# Fitting a minibinder to a PemK/MazF family toxin

How can a small protein cover greasy side chains while also satisfying exposed backbone and charged groups? That is the problem at this site on a type II toxin-antitoxin system PemK/MazF family toxin from Hankyongella ginsenosidimutans, where a hydrophobic helix, several strands and arginine-bearing loops come together. Every structure and verdict here comes from computation, with no affinity measured.

Target sequence: MQTPRPSPIFKSLVQILSRDWRFGHVALVRYPHVEQAMPQWRPALVVRSFETPVATLLWVLMITSADHRGWHGDVDIEALEIAGLRLPSIVRTAKIATIEAHAVHCIGTLAEEDRTKVAAAIDFKIS

Starting binder, 94 residues: SKMSPEERKQYFSDAKSARSDLKKLLKKYENSDASFEEVIAKLDKVLKKYGMEQFAEPMEAANKEKGGPEVSKAGLLNVVKPLIEGLEEILAQQ

Each round makes replacements in the parent, the best binder so far, and is judged against it.

## Helices 3 and 4 against the target's helix and strands

Problem: What does P58->G do in the binder's helix 3?

Solution: It is predicted to stabilize the complex. Proline packs against target W41 and H105, whereas glycine only grazes target L28 and W41. Its neighbours take over: binder E57 now packs on target W41 and makes a backbone hydrogen bond to H105, and binder M59 also reaches that histidine. Removing the rigid ring may let this stretch settle against the strands. G58 is carried forward.

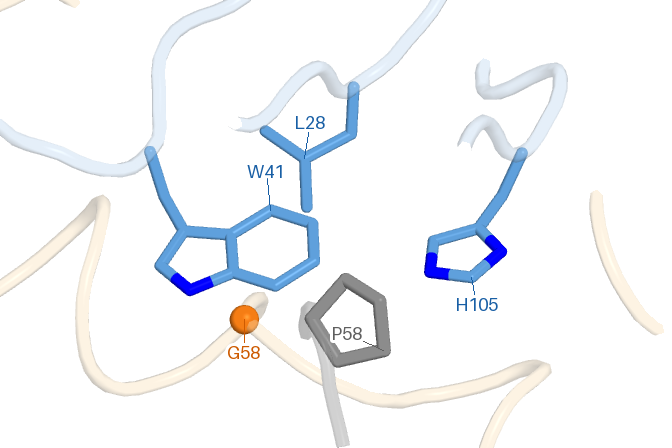
P58->G beside target L28, W41 and H105, with the old side chain gray, the new one orange and target residues blue. In every panel, a dashed line is a polar contact in that particular model; the text goes by what most predictions agree on, which may be fewer bonds.

Problem: How does helix 4 respond to G75->A with I90->K?

Solution: The pair brings a large predicted loss. A75 presses on target G84 and I107, which glycine hardly touches. K90 gives up isoleucine's packing on target S12, L13 and I16, only brushing S12. Crowding at 75 or a charge on a greasy patch could be responsible, and the parent stays.

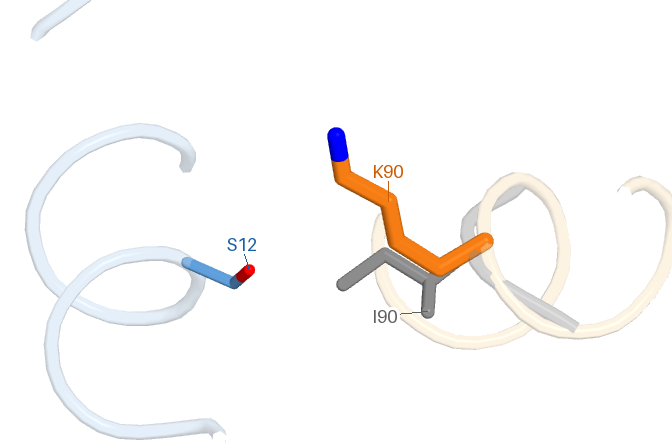
I90->K near target S12, with the old binder laid onto the new pose.

Problem: What follows from D14->E in helix 1 and G75->N in helix 4?

Solution: This design scores far below the parent. Position 14 remains marginal, near target I9. N75 hydrogen-bonds to the backbone of target G84 and packs on I107, but binder M59 loses I107 and binder E57 loses target W41. The new bond may not repay the room that asparagine needs.

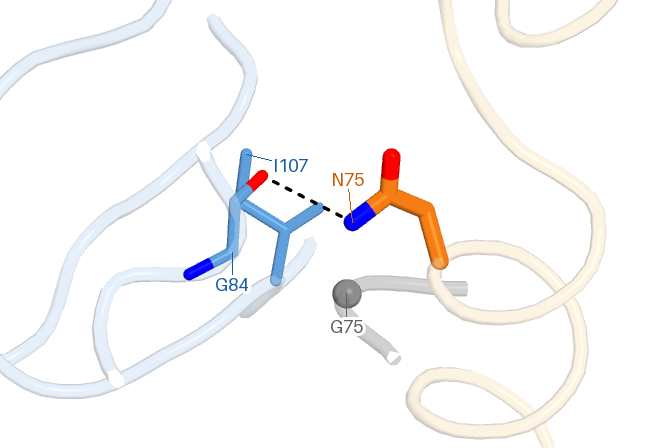
G75->N beside target G84 and I107.

## The loop after helix 3 and its surroundings

Problem: Does G68->A matter in the binder's loop?

Solution: It is predicted to be harmless, though no improvement. Glycine skims target S65 and L87, and alanine makes no lasting contact, so this position seems to contribute little. The parent keeps G68.

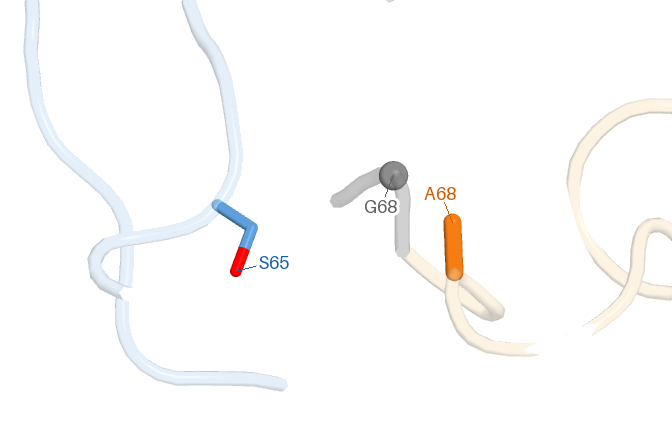
G68->A near target S65.

Problem: What happens with A56->G in helix 3 and the charge reversal E70->K in the loop?

Solution: The pair scores level with the parent and is set aside. Position 56 loses a faint touch on target H105. K70 forfeits the salt bridge to target R86 but keeps the backbone-to-backbone hydrogen bond and the packing on R86 and L87. The main chain may matter more here than the charge.

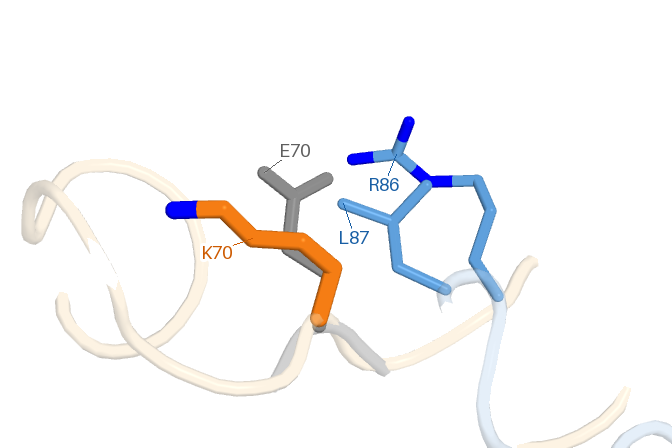
E70->K beside target R86 and L87.

Problem: What does shortening an acid, E57->D, do in helix 3?

Solution: The prediction is essentially unchanged, so E57 stays. Aspartate also packs on target W41 and keeps the backbone bond to H105, which suggests that neither contact needs the longer side chain.

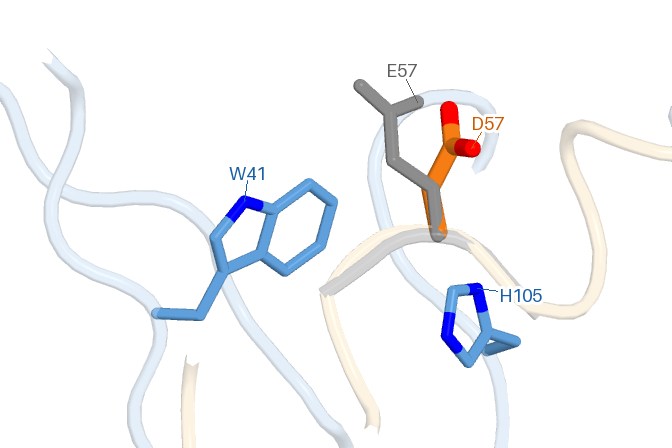
E57->D beside target W41 and H105.

Problem: How do the hydrophobic replacements A15->I in helix 1 and N78->L in helix 4 fare?

Solution: Together they are predicted to destabilize the complex severely. I15 gains packing on target I9. N78, however, packs on target I107 and hydrogen-bonds to its backbone, while leucine cannot make that bond and scarcely reaches I82, I107 and G108. Losing this polar anchor is a plausible cause, though neither replacement is tested alone.

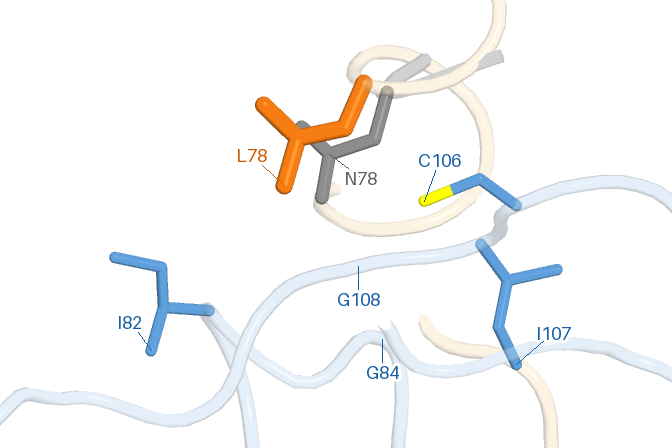
N78->L among target I82, G84, C106, I107 and G108.

Problem: What comes of G58->A in helix 3 with E70->L in the loop?

Solution: The result is a predicted loss. L70 keeps its backbone bond to target R86 but neither packs on it nor forms the salt bridge. A58 packs on target L28 and W41, while binder F55 and E57 lose their backbone bonds to target H105, and E57 leaves W41. The added methyl may prop helix 3 away from the strands.

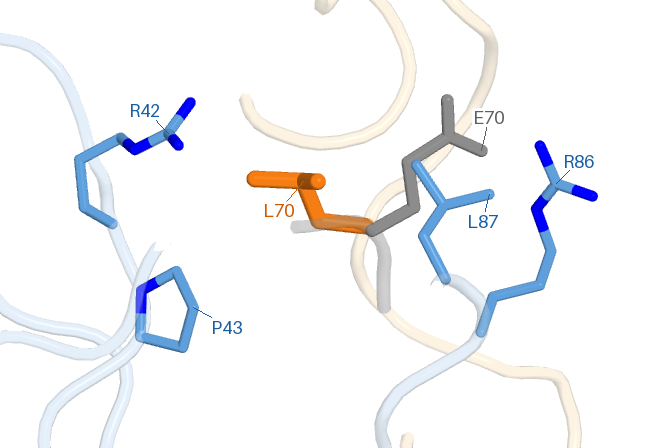
E70->L among target R42, P43, R86 and L87.

Problem: And E70->R in the loop with L83->D in helix 4?

Solution: The combination is predicted to be harmful. R70 loses the salt bridge but keeps the backbone bond, and adds hydrogen bonds to target S89 and the backbone of L87 and P88. D83 places a charge near target L13 and L17, which leucine only brushes. The cost of shielding that charge from water may outweigh the new bonds, but the two effects cannot be separated.

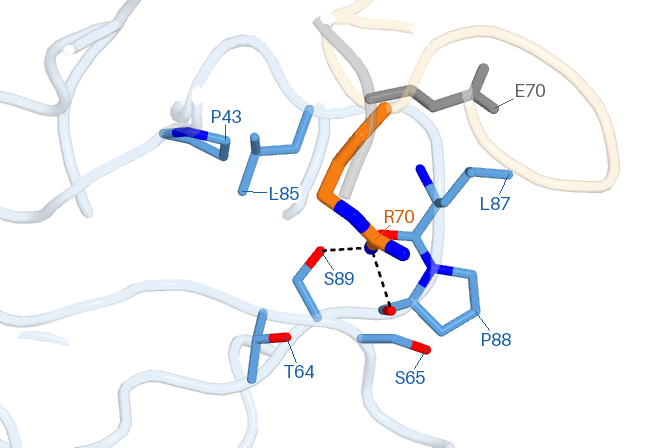
E70->R among target P43, T64, S65, L85, L87, P88 and S89.

## Where the helices and the loop meet the target

Problem: What if two helical glycines grow, through G58->A and G75->S?

Solution: A large predicted loss follows. A58 packs on target W41, and binder F55 and E57 again lose their backbone bonds to target H105, as in the other alanine design. S75 presses on target G84 and I107. Both positions may be short of space.

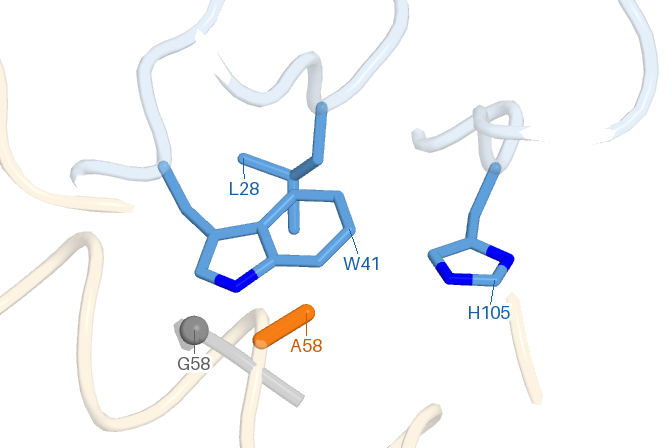
G58->A beside target L28, W41 and H105.

Problem: How do Y11->H in helix 1 and S72->D in the loop affect the complex?

Solution: They are predicted to destabilize it greatly. H11 still packs on target P8 and I9 but lacks tyrosine's hydrogen bond to S12. D72 touches target R86, yet loses serine's packing on L85 and its main-chain and side-chain bonds to the G84 backbone. Aspartate cannot donate a hydrogen bond as a hydroxyl does, which may explain part of the damage.

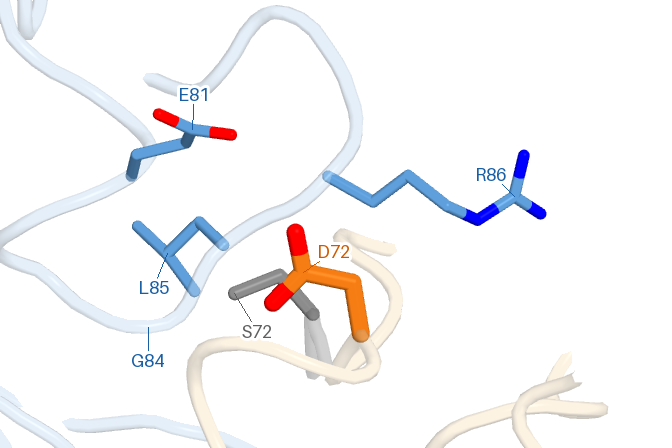
S72->D among target E81, G84, L85 and R86.

Problem: What results from M59->L in helix 3 and E65->V in the loop?

Solution: The pair gives a predicted gain and becomes the parent. L59 keeps target L28 and H105 but releases I107. V65 has no steady contact, abandoning glutamate's packing on target P39 and its bond to the W41 backbone. Meanwhile binder F55 gains packing on target A103 and H105, and binder M52 shifts from target L13 to F10. Helix 3 may sit better, although neither replacement can claim the credit alone.

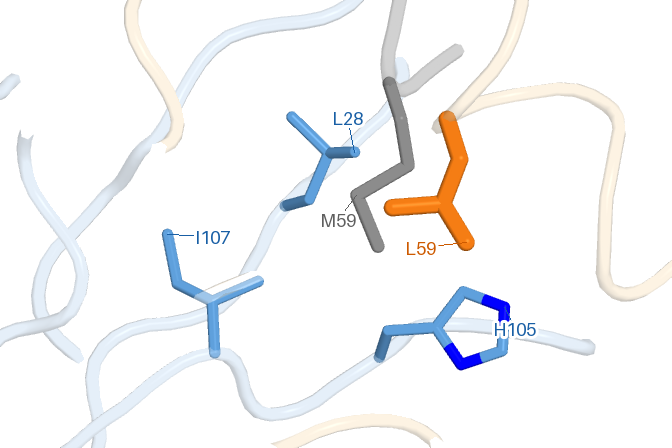
M59->L beside target L28, H105 and I107.

## Helices 4 and 1 and their partners

Problem: What does the polar replacement L87->Q do in the binder's helix 4?

Solution: It is predicted to be neutral, and leucine stays. Glutamine trades packing on target L13 for glancing contact with I9 and L13, and binder I90 loses target I16. Close packing at 87 appears dispensable.

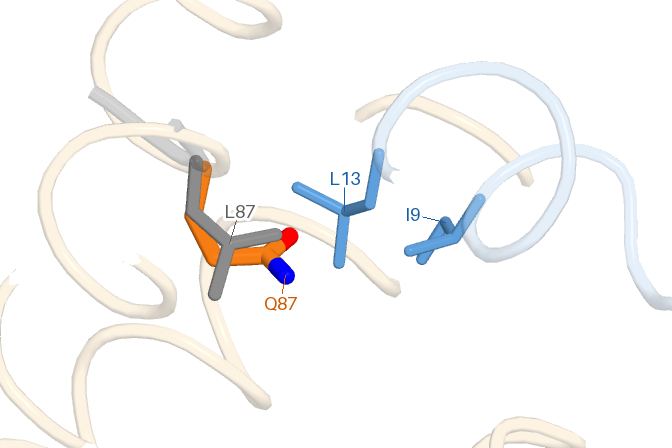
Binder L87->Q near target I9 and L13.

Problem: What does G75->L do by itself in helix 4?

Solution: It scores far below the parent. Glycine lies lightly against target G84 and I107, but with leucine no reliable pose emerges, so there are no new contacts to interpret. Alongside the paired losses with alanine, asparagine and serine, this suggests that there is little room for any side chain.

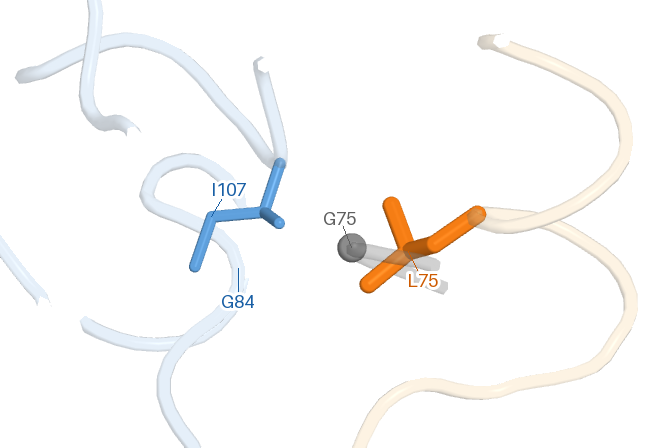
G75->L with target G84 and I107.

Problem: How does an aromatic ring fare in helix 4, with L87->F?

Solution: It is predicted to be harmful. Phenylalanine keeps target L13 and adds packing on I9, so the contacts do not explain the loss. Since glutamine is tolerated, the ring's bulk or rigidity may be the difficulty.

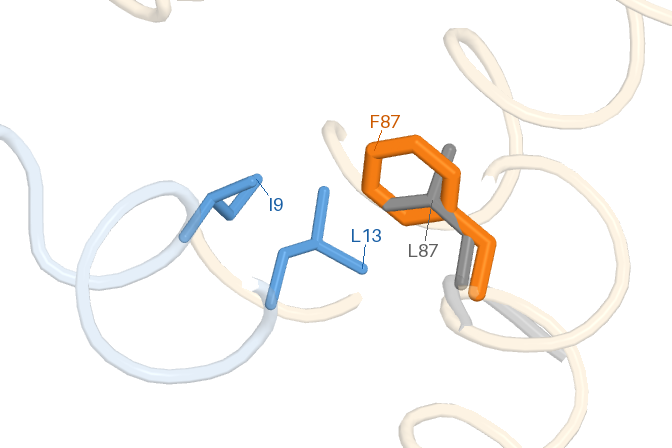
Binder L87->F beside target I9 and L13.

Problem: What is the effect of D14->H in helix 1?

Solution: This is a predicted loss. Histidine packs on target I9, which aspartate hardly reaches. Elsewhere, binder F55 loses its packing on target A103 and H105, and binder M52 returns from target F10 to L13. The added contact may shift helix 3 out of its better position.

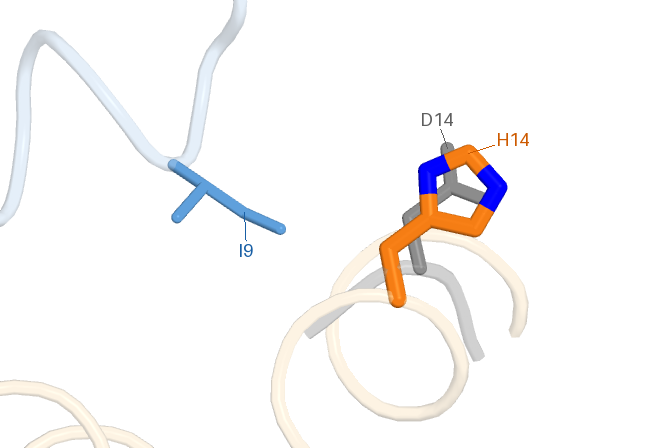
D14->H beside target I9.

Problem: Does a hydroxyl make a difference in helix 4, with V79->T?

Solution: The design scores about even with the parent, which keeps valine. Both of these similarly shaped residues pack on target H105, so shape seems to count for more than polarity.

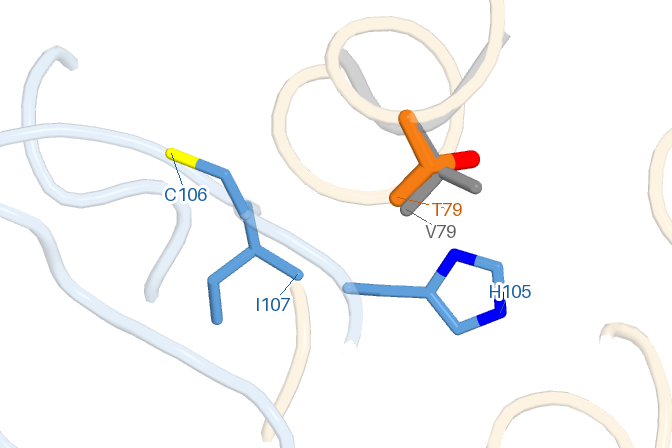
V79->T beside target H105, C106 and I107.

Problem: What happens with E57->Y in helix 3 and G86->L in helix 4?

Solution: The pair is predicted to destabilize the complex sharply. Y57 still packs on target W41 and regains the backbone bond to H105. L86 packs on target L13, I16 and L17, where glycine barely meets the helix, while binder F55 loses its packing on target A103 and H105. Leucine may wedge the partners apart, though tyrosine could share the blame.

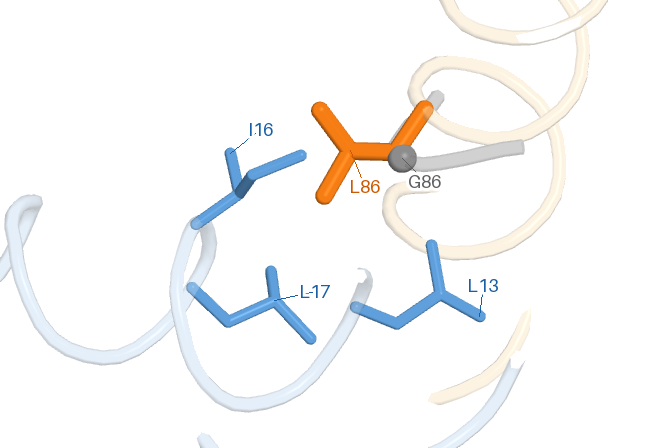
G86->L beside target L13, I16 and L17.

## What this target wants

The best design carries P58->G, M59->L and E65->V. It scores far above the start, with a confidently predicted interface.

Final binder: SKMSPEERKQYFSDAKSARSDLKKLLKKYENSDASFEEVIAKLDKVLKKYGMEQFAEGLEAANKVKGGPEVSKAGLLNVVKPLIEGLEEILAQQ

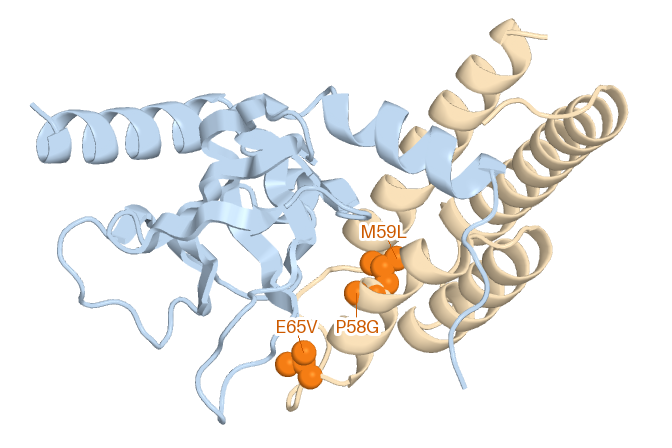
The whole final complex, with the target pale blue, the binder pale orange and side chains that differ from the start as orange spheres.

The predictions favor hydrophobic cover for the target's helix and strands. Binder M52, F55 and I90 cover the helix from target I9 to L17, while binder L59, A62 and V71 lie on the strands around target L28, H105 and I107.

They also favor keeping the polar anchors: binder Y11 to target S12, binder S72 to the target G84 backbone, and binder N78 to the target I107 backbone, although these are only ever replaced in pairs. Binder position 70 holds target R86 through its main chain, and binder E89 forms a salt bridge with target R19.

Glycine is favored at binder 75 and 58, and possibly at 86. Modest changes at 57, 68 and 79 are tolerated, as is glutamine at 87. The predictions argue against rings at 14 and 87 and, less certainly, against charges at 83 and 90. On this surface, an extra contact often accompanies a predicted loss, so leaving room appears to matter as much as filling it.